# Antibody Fv against a Dietzia TetR-family regulator: which side chains suit this surface?

The binder is an antibody Fv, and it covers a patch of the target where helix surfaces meet two loops. Small and greasy residues sit beside a few charged ones, so fit and charge both matter here. The target is a TetR-family transcriptional regulator from Dietzia, and the sequence shown may be only one domain of it. Everything below, structures and binding outcomes alike, is computed from predicted interfaces; nobody has measured any of it.

Target: MAILGLLVDDLLSEPLTTAGRLDRLFADVAATAAAAPVYFASLTGELERELAVPAVSAARTEQLTSTLVRLLTPGVAAGEVREDLPLRFLAQMVGSTYISVIRYWRESPDYDITLNSARASHFLTGALAPGTG

Starting Fv: VH: DVQLQESGPSLVKPSQTLSLTCSVTGDSITNNAWSWIRKFPGNRLEYMGYVLKDGSAKYNPSLKSRISITRDTSKNQYYLDLNSVTTEDTATYYCANKAGDYWGQGTLVTVSA VL: DIVLTQSPATLSVTPGNSVSLSCRASQSVDIVLHWYQQKSHESPRLLIKFADQLESGIPSRFSGSGSGTDFTLSINSVETEDFGMYFCQQLDILPPTFGGGTKLEIK

Predicted complex (target, then binder):
């Protein structure tokens, strides 16, 4: 969580689009998995098991969601993010996708983390975009 | 440095269409989302709608049947058309970017017979 | 529509003192709330975006706080140029809406 907060701070300091920030967020997952796979699998596995504890889960979920709300704020200002759903809900969907990519990579030897991180970013970019109308 | 300037009539008769232009300098209008906002007598602000980078518009539902926001990228301008006006539409009209950091000076439009 | 209720409607202050202005939303808008200043015969000026982010060029005596439904704009050591109207605005759910404003005036 603290490492994610630092990454988000760095991304917010750059003149990126919402798609660009999502690409960088998910590319970091792939790069970390490639650089230190055993450590990253152990760390993220332990963090996910902690989320099964209700009191810990509530605090960690709030921290994750708040961090991802911040990640999306420049896109809201620029008109890149849909406004028919609350920003907090959109941030929760980004967070759920982020956790899922890491979980599938950790649990499946055949999971192409580079490809699926790019797919996740593209999927979320489409889902977050304003609709016509 | 981005600058916005409203232009158009200061007096419009009831039942007519109010048409305003916002001229943008210092950046291409395709690089932002752009809004129309009005301030009624008595300091009440109303967000009317905005046009997105792709040219599509979103409107305040209270105005949906009467409002159109469009743009002309070749002139670097965007427009407000408000149909079937009444005296209740008397207000100062502002153009602004969606982020809210650039505003025009505002133009007072009076709707009166 | 999300209703933003600002209080007080008028706040009288002696320059040099500090003040806090309140904005309360009828439902949660998370941090998607901006603060504007508007002086007589001028356009609105963005002060604070997303609850607590100071806009470039705005003096550091201005600060924002809050999330969800309760928000505060604080001005530390009010200066004579700070008198005027202050509006909050939510942008979480269409249509964006504004509060009714707080008038900051000299005591």
């Amino acid at each position: 969580m603290a490492i994610l907060g630092l990454l988000v701070d760095d991304l917010l300091s750059e003149p990126l689009t919402t798609a660009g920030r999502l690409d960088r967020l998910f590319a970091d997952v792939a790069a970390t998995a490639a650089a230190a796979p055993v450590y990253f699998a152990s760390l993220t596995g332990e963090l996910e098991r902690e989320l099964a504890v209700p009191a810990v889960s509530a605090a960690r979920t709030e921290q994750l969601t708040s961090t991802l709300v911040r990640l999306l704020t420049p896109g809201v200002a620029a008109g890149e993010v849909r406004e028919d759903l609350p920003l907090r809900f959109l941030a929760q969907m980004v967070g759920s996708t982020y956790i899922s990519v890491i979980r599938y990579w950790r649990e499946s030897p055949d999971y192409d983390i580079t490809l699926n991180s790019a797919r996740a970013s593209h999927f979320l970019t489409g889902a977050l975009a304003p609709g016509t109308g | 440095d981005v600058q916005l300037q409203e232009s158009g009539p200061s007096l419009v008769k009831p039942s007519q269409t109010l048409s305003l232009t916002c001229s943008v300098t210092g950046d291409s209008i395709t690089n932002n989302a752009w809004s129309w906002i009005r301030k009624f007598p008595g300091n009440r602000l109303e967000y009317m709608g905005y046009v997105l980078k792709d040219g599509s518009a979103k409107y305040n539902p209270s105005l949906k049947s009467r409002i159109s926001i469009t743009r002309d990228t070749s002139k670097n301008q965007y427009y407000l058309d408000l149909n079937s006006v009444t005296t209740e539409d008397t207000a100062t009209y502002y153009c602004a970017n969606k982020a809210g950091d650039y505003w025009g000076q505002g133009t007072l439009v009076t709707v009166s017979a | 529509d999300i209703v933003l209720t600002q209080s007080p409607a008028t706040l009288s202050v002696t320059p040099g003192n500090s003040v806090s202005l309140s904005c309360r939303a009828s439902q949660s808008v998370d941090i998607v709330l901006h603060w504007y200043q508007q002086k007589s015969h001028e356009s609105p000026r963005l002060l604070i975006k997303f609850a607590d982010q100071l806009e470039s060029g705005i003096p550091s005596r201005f600060s924002g706080s809050g999330s969800g439904t309760d928000f505060t704009l604080s001005i530390n050591s009010v200066e004579t140029e700070d008198f005027g109207m202050y509006f909050c605005q939510q942008l979480d759910i269409l249509p964006p809406t504004f509060g009714g404003g707080t008038k900051l005036e000299i005591k």

Numbering runs sequentially along each chain, not by an antibody scheme. The target contributes helix residues Val69, Arg70, Thr73, Val76, Ala77, Ala78, Leu87 and Arg88, plus loop residues Gly79 to Glu80, Glu83 to Pro86 and Pro130 to Gly133. The heavy chain works mainly around Val76 to Glu83 and the 130s loop, while the light chain covers Val69 to Ala77 and Glu83 to Arg88. Each mutant below is built on the best design so far, "the parent".

## 1. Heavy Ala33→Val + light Asp92→Asn

Heavy Ala33, in CDR-H1, only grazes the target's Ala78 and Gly79. Light Asp92, in CDR-L3, uses its side chain to hydrogen-bond the backbone of target Leu87. Applied to the parent, this pair is predicted to disfavor binding strongly, so the parent stays. The model no longer settles on a reliable pose, leaving no new contacts to read. Added bulk at 33 and lost charge at 92 are both plausible causes, and this mutant can't separate them.

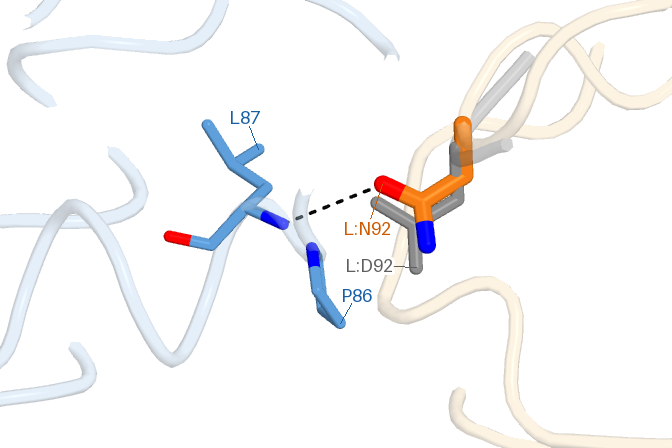
Light Asp92→Asn near target Pro86 and Leu87, with the old side chain gray, the new one orange and the target's residues blue. Each close-up shows one of several predicted models, with close polar atoms joined by dashes; the description keeps to bonds found in a majority of the models.

## 2. Heavy Ala33→Ile

Here the CDR-H1 position is changed alone. The parent's alanine makes only slight contact with target Ala78 and Gly79. The complex between the target and this mutant is predicted to bind much less tightly than the parent, which is kept. Again the model offers no trustworthy placement. The likely reason is size: isoleucine is much larger than alanine, and there may be no room for it here.

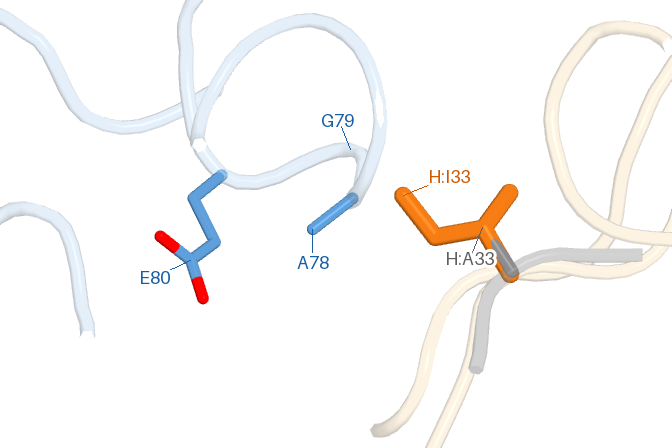
Heavy Ala33→Ile laid onto the parent's pose, with target Ala78, Gly79 and Glu80.

## 3. Heavy Lys98→Ile

Lys98 sits in CDR-H3 and does several jobs: its side chain hydrogen-bonds the backbone of target Val76, lies against Gly79 and forms a salt bridge with Glu83. Under this mutation, binding to the target is predicted to be far worse, and the parent is unchanged. The interface is not confidently modelled, so the contacts themselves are silent. Still, isoleucine has no charge to offer Glu83 and no polar group for Val76's backbone, which probably explains the loss.

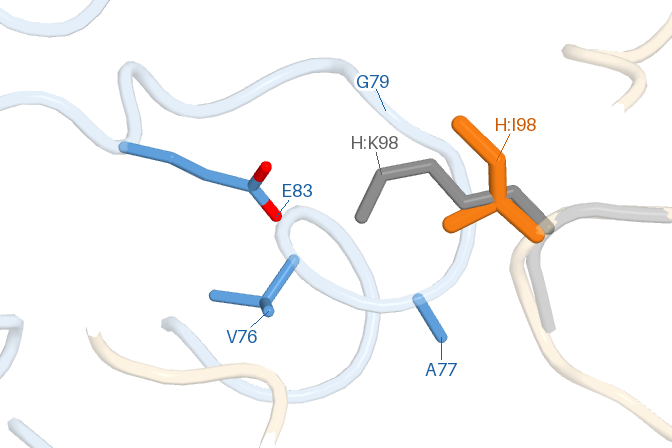
Heavy Lys98→Ile laid onto the parent's pose, with target Val76, Ala77, Gly79 and Glu83.

## 4. Heavy Leu52→Tyr + heavy Lys98→Gly

Leu52, in CDR-H2, rests on target Gly79 and Pro130. Lys98 is the CDR-H3 residue that pairs with Glu83 and hydrogen-bonds Val76's backbone. If both mutations are engineered into this binder, the target is predicted to find it a much looser partner; the parent holds its place. No dependable pose comes back. Glycine has no side chain to replace the lysine's charge, a probable contributor, but what tyrosine does at 52 stays unknown.

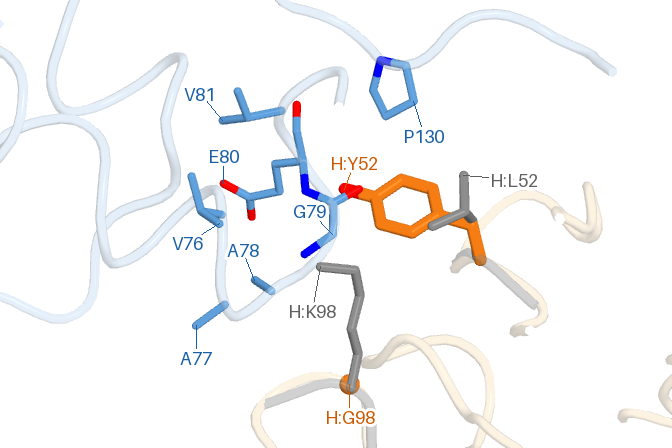
Heavy Leu52→Tyr and Lys98→Gly laid onto the parent's pose, with target residues including Val76, Gly79, Glu80 and Pro130.

## 5. Heavy Ala99→Gly

Ala99 is next along CDR-H3. Its backbone hydrogen-bonds the backbone of target Ala77, and its methyl group touches the same residue. Binding with this mutation is predicted to improve, and the mutant becomes the new parent. The backbone hydrogen bond survives; only the methyl contact goes. Perhaps the two small side chains were slightly crowded, so that removing one eases the fit.

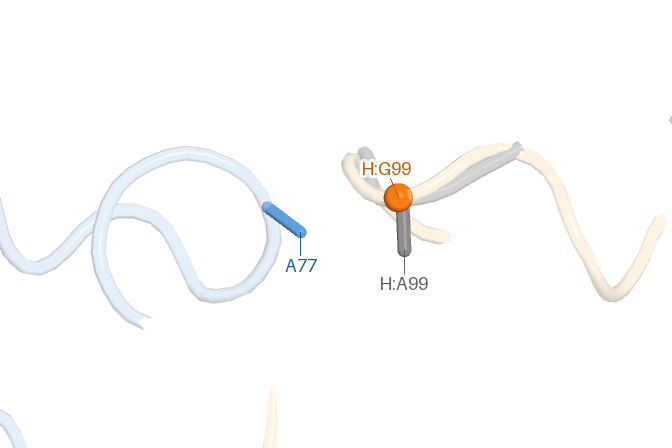
Heavy Ala99→Gly beside target Ala77.

## 6. Heavy Leu52→Lys + light Phe50→Leu

Heavy Leu52 still rests on target Gly79 and Pro130. Light Phe50, in CDR-L2, packs against Thr73, Val76 and Ala77 on a target helix. Applied to the parent, the pair is predicted to disfavor binding by a wide margin, and neither mutation is carried forward. The predicted complex loses its definition. A charged lysine suits a greasy contact poorly, and leucine gives up the aromatic ring, but the blame can't be divided.

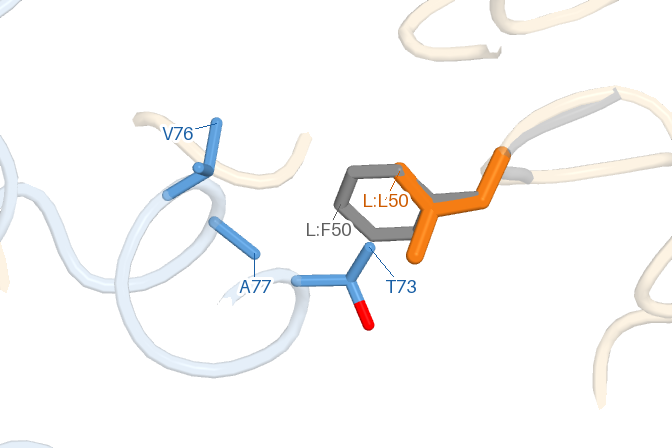
Light Phe50→Leu laid onto the parent's pose, with target Thr73, Val76 and Ala77.

## 7. Heavy Tyr50→Arg

Tyr50, in CDR-H2, hydrogen-bonds target Glu83. The complex with this mutant is predicted to bind less tightly than the parent, a plain loss rather than a collapse, and the parent remains. Arg50 does pack on Glu83 and form a salt bridge with it. Heavy Lys53 also gains packing on Gly79, and Lys98 on Val76 and Glu83. But Leu52 lets go of Gly79 and Pro130, and Lys58 loses its hydrogen bond to Gly131's backbone. The new charge pair apparently doesn't repay those losses.

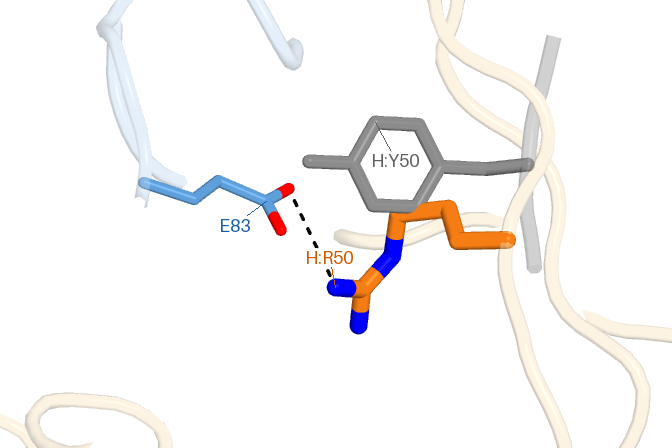
Heavy Tyr50→Arg beside target Glu83.

## 8. Light Phe50→Tyr

This mutation returns to the CDR-L2 phenylalanine that packs on target Thr73, Val76 and Ala77, now without a companion. Under it, binding to the target is predicted to be far worse, so phenylalanine stays in the parent. The model can't place the mutant's interface with confidence. Tyrosine keeps the ring and adds one hydroxyl, so the likely trouble is a polar group forced into a mostly greasy contact.

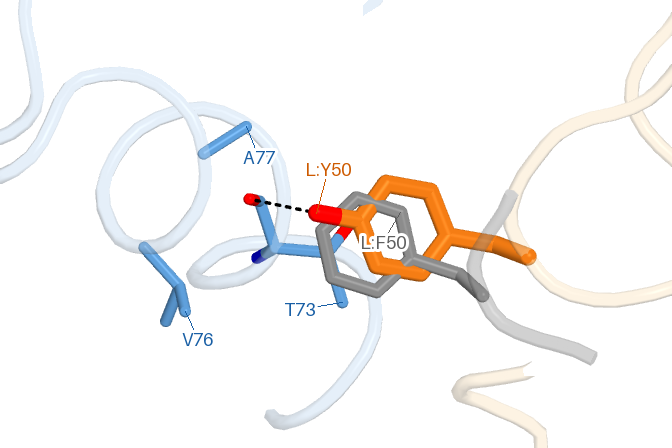
Light Phe50→Tyr beside target Thr73, Val76 and Ala77.

## 9. Light Val32→Ala

Val32, in CDR-L1, packs on target Leu87. If alanine is engineered in here, the target is predicted to find the binder a tighter partner, and the mutation joins the parent. Ala32 itself hardly reaches Leu87. Elsewhere, light Ile31 now packs on Thr73 and light Leu91 on Val76, while light Asp92 loses its packing on Pro86. The smaller side chain may let its neighbors settle closer to the helix.

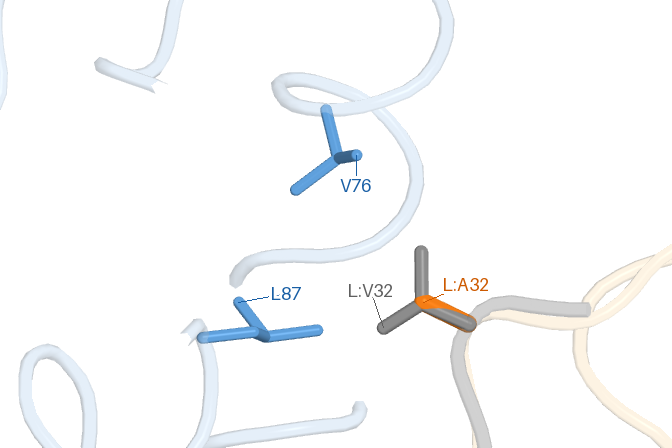
Light Val32→Ala, with target Val76 and Leu87.

## 10. Heavy Tyr50→His + light Ile93→Leu

Heavy Tyr50 hydrogen-bonds target Glu83. Light Ile93, in CDR-L3, packs on Leu85 and Pro86. Binding with the pair is predicted to improve, and both mutations enter the parent. His50 has only a faint contact with Glu83, while Leu93 keeps both old partners and adds Asp84. Light Leu91 drops its contact with Val76. The contacts hint at a benefit from Leu93, but the mutations were never tested apart, so neither earns the credit.

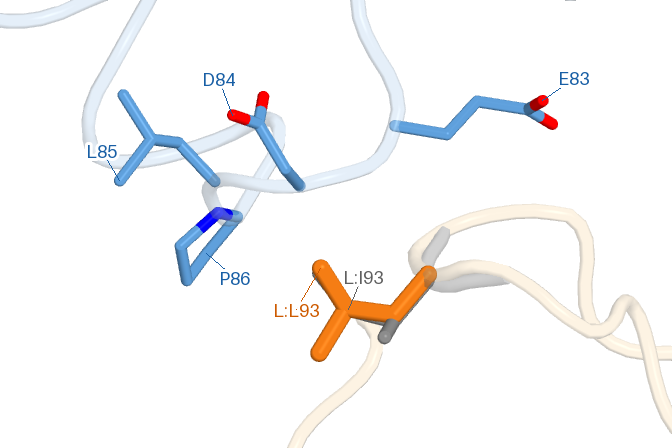
Light Ile93→Leu, with target Glu83, Asp84, Leu85 and Pro86.

## 11. Light Leu93→Val + light Leu94→Ile

Both residues are in CDR-L3. Leu93 packs on target Asp84, Leu85 and Pro86; Leu94 makes a backbone-to-backbone hydrogen bond with Glu83. Applied to the parent, the pair is predicted to disfavor binding heavily, and it is dropped. Val93 makes only slight contact with Glu83, Leu85 and Pro86, while Ile94 keeps the backbone bond. Light Asp92 gains packing on Pro86, but Ile31 leaves Thr73. Valine's shorter side chain probably fills the 93 site poorly, though a contribution from Ile94 can't be excluded.

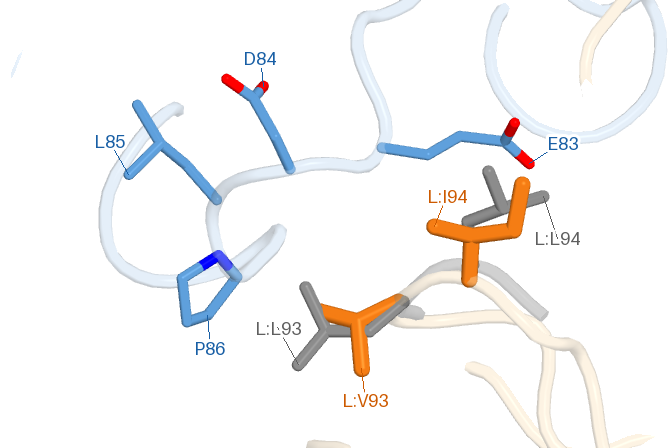
Light Leu93→Val and Leu94→Ile, with target Glu83, Asp84, Leu85 and Pro86.

## 12. Heavy Gly99→Val + light Ile31→Gln

Heavy Gly99 keeps the backbone hydrogen bond to target Ala77. Light Ile31, in CDR-L1, packs on Val69 and Thr73. The complex with this mutant is predicted to bind far less tightly than the parent, which goes forward unchanged. No clear interface is modelled. Valine brings bulk beside Ala77 and glutamine brings polarity beside Val69; either could hurt, and the pair doesn't say which does.

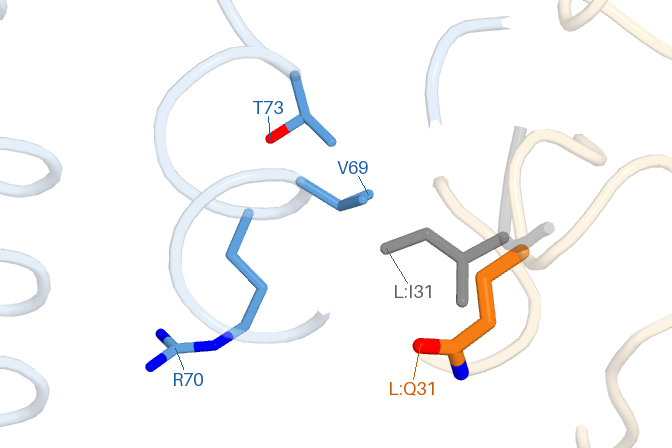
Light Ile31→Gln laid onto the parent's pose, with target Val69, Arg70 and Thr73.

## 13. Light Asp30→Asn + light Asp92→Glu

Asp30, in CDR-L1, forms a salt bridge with target Arg88 and packs on it and Val69. Asp92 hydrogen-bonds Leu87's backbone through its side chain. Under this pair, binding to the target is predicted to be much worse, so both aspartates stay. The modelled pose is unreliable. Asparagine can't supply the charge that Arg88 pairs with, a likely cost, while glutamate keeps the charge on a longer chain; their shares remain unresolved.

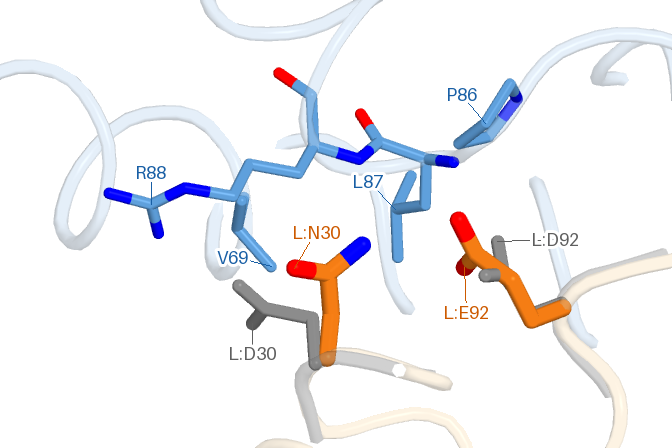
Light Asp30→Asn and Asp92→Glu laid onto the parent's pose, with target Val69, Pro86, Leu87 and Arg88.

## 14. Heavy Gly99→Val

Now the CDR-H3 glycine, joined to target Ala77 by its backbone hydrogen bond, changes alone. If valine is engineered in, the target is predicted to find the binder a far looser partner, and glycine is retained. The model yields no pose worth interpreting. Size is the simplest explanation: valine is bulkier than both the glycine here and the alanine that preceded it.

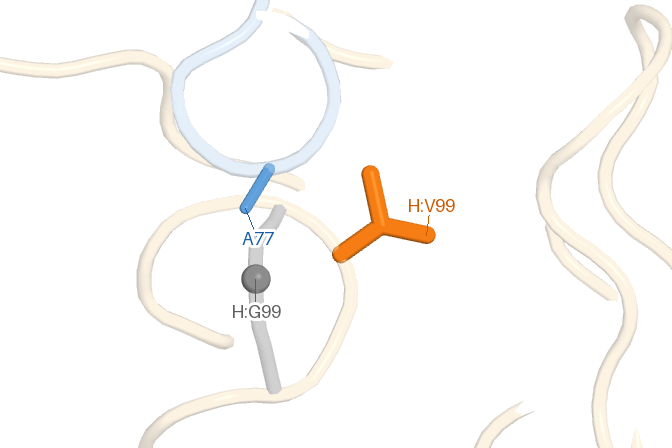
Heavy Gly99→Val laid onto the parent's pose, with target Ala77.

## 15. Heavy Gly99→Val + light Ile31→Leu

The same valine is paired with a conservative change at light Ile31, the CDR-L1 residue on target Val69 and Thr73. Binding with the two together is predicted to worsen greatly, and the parent survives. The interface again can't be placed reliably. Valine at 99 is costly by itself, probably through its bulk, so this mutant reveals little about leucine at 31.

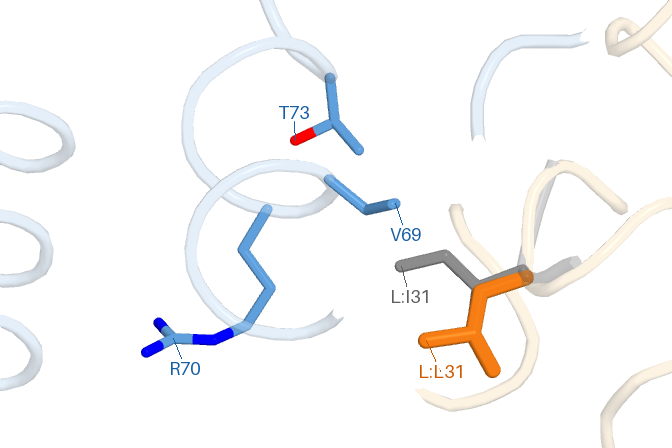
Light Ile31→Leu laid onto the parent's pose, with target Val69, Arg70 and Thr73.

## 16. Heavy Ala33→Ile + heavy Gly99→Val

Ala33 in CDR-H1 brushes target Ala78 and Gly79; Gly99 in CDR-H3 holds Ala77 by its backbone. Applied to the parent, this pair is predicted to disfavor binding severely, and neither mutation is kept. The model gives no convincing complex. Each mutation also fares badly alone, Ala33→Ile in an earlier parent, and both put bulk against small target residues.

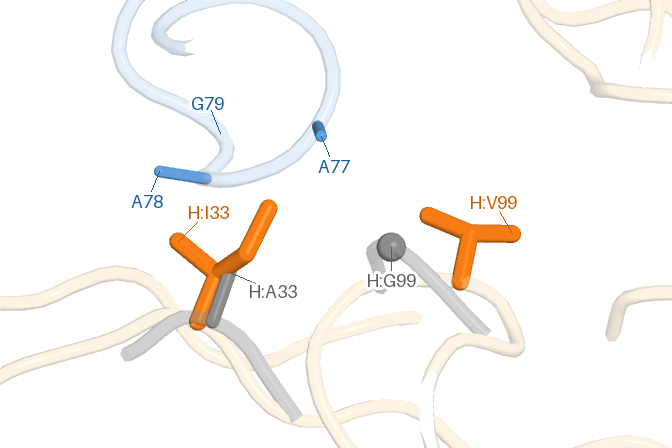
Heavy Ala33→Ile and Gly99→Val laid onto the parent's pose, with target Ala77, Ala78 and Gly79.

## 17. Heavy Lys98→Arg

Lys98 still hydrogen-bonds target Val76's backbone, packs on Gly79 and pairs with Glu83. The complex with this mutant is predicted to bind about as tightly as the parent, so lysine stays. Arg98 keeps the hydrogen bond and the salt bridge, and packs on Glu83 instead of Gly79. Both side chains are long and positively charged, which likely explains the tie.

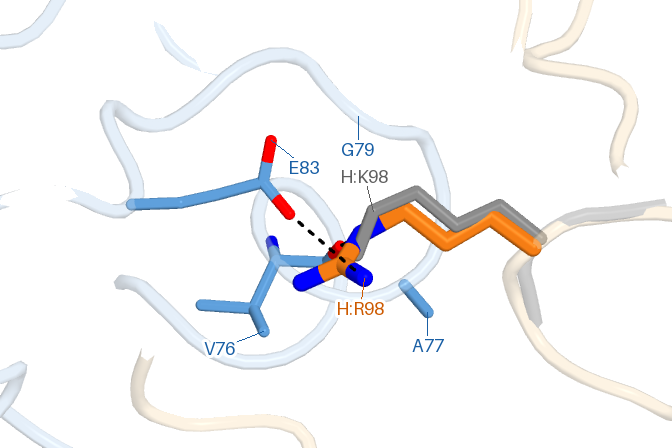
Heavy Lys98→Arg, with target Val76, Ala77, Gly79 and Glu83.

## The final design

The best design is the parent from mutant 10. It carries heavy Tyr50→His, heavy Ala99→Gly, light Val32→Ala and light Ile93→Leu, and is predicted to bind far better than the starting Fv, with a confidently modelled interface.

Final Fv: VH: DVQLQESGPSLVKPSQTLSLTCSVTGDSITNNAWSWIRKFPGNRLEYMGHVLKDGSAKYNPSLKSRISITRDTSKNQYYLDLNSVTTEDTATYYCANKGGDYWGQGTLVTVSA VL: DIVLTQSPATLSVTPGNSVSLSCRASQSVDIALHWYQQKSHESPRLLIKFADQLESGIPSRFSGSGSGTDFTLSINSVETEDFGMYFCQQLDLLPPTFGGGTKLEIK

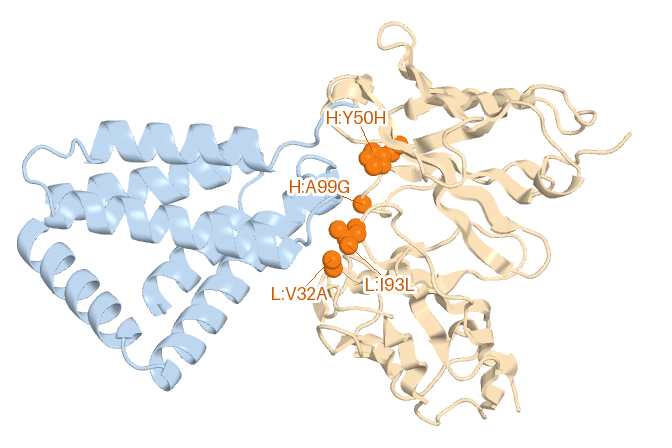
The whole final complex, with the target pale blue, the binder pale orange and the side chains that differ from the start as orange spheres.

## What this target wants from a binder

Next to target Ala77, Ala78 and Gly79, the predictions favor very small heavy-chain residues: glycine at 99, where alanine is weaker and valine much worse, and alanine at 33, where isoleucine fails. Heavy 98 wants a long, positively charged side chain for Glu83 and Val76's backbone; lysine and arginine look equivalent, and isoleucine does not serve.

On the light chain, the predictions favor phenylalanine at 50 against Thr73, Val76 and Ala77, and alanine over valine at 32. Leucine at 93 fits the Asp84 to Pro86 loop well, though it was only tested alongside other changes. Aspartate at 30, facing Arg88, and at 92, facing Leu87's backbone, look worth keeping, with the same caution. So do heavy Leu52 and light Ile31, whose replacements were always paired.

At heavy 50, arginine is best avoided despite its salt bridge with Glu83, since contacts elsewhere suffer; histidine is acceptable in the company of Leu93. Heavy Lys53, paired with Glu80, and Lys58, bonded to Gly131's backbone, are part of the final interface but were never varied, so their importance is untested. Overall, the predictions favor matching charge where the target offers it, and avoiding extra bulk against its small residues or polar groups in its greasy contacts.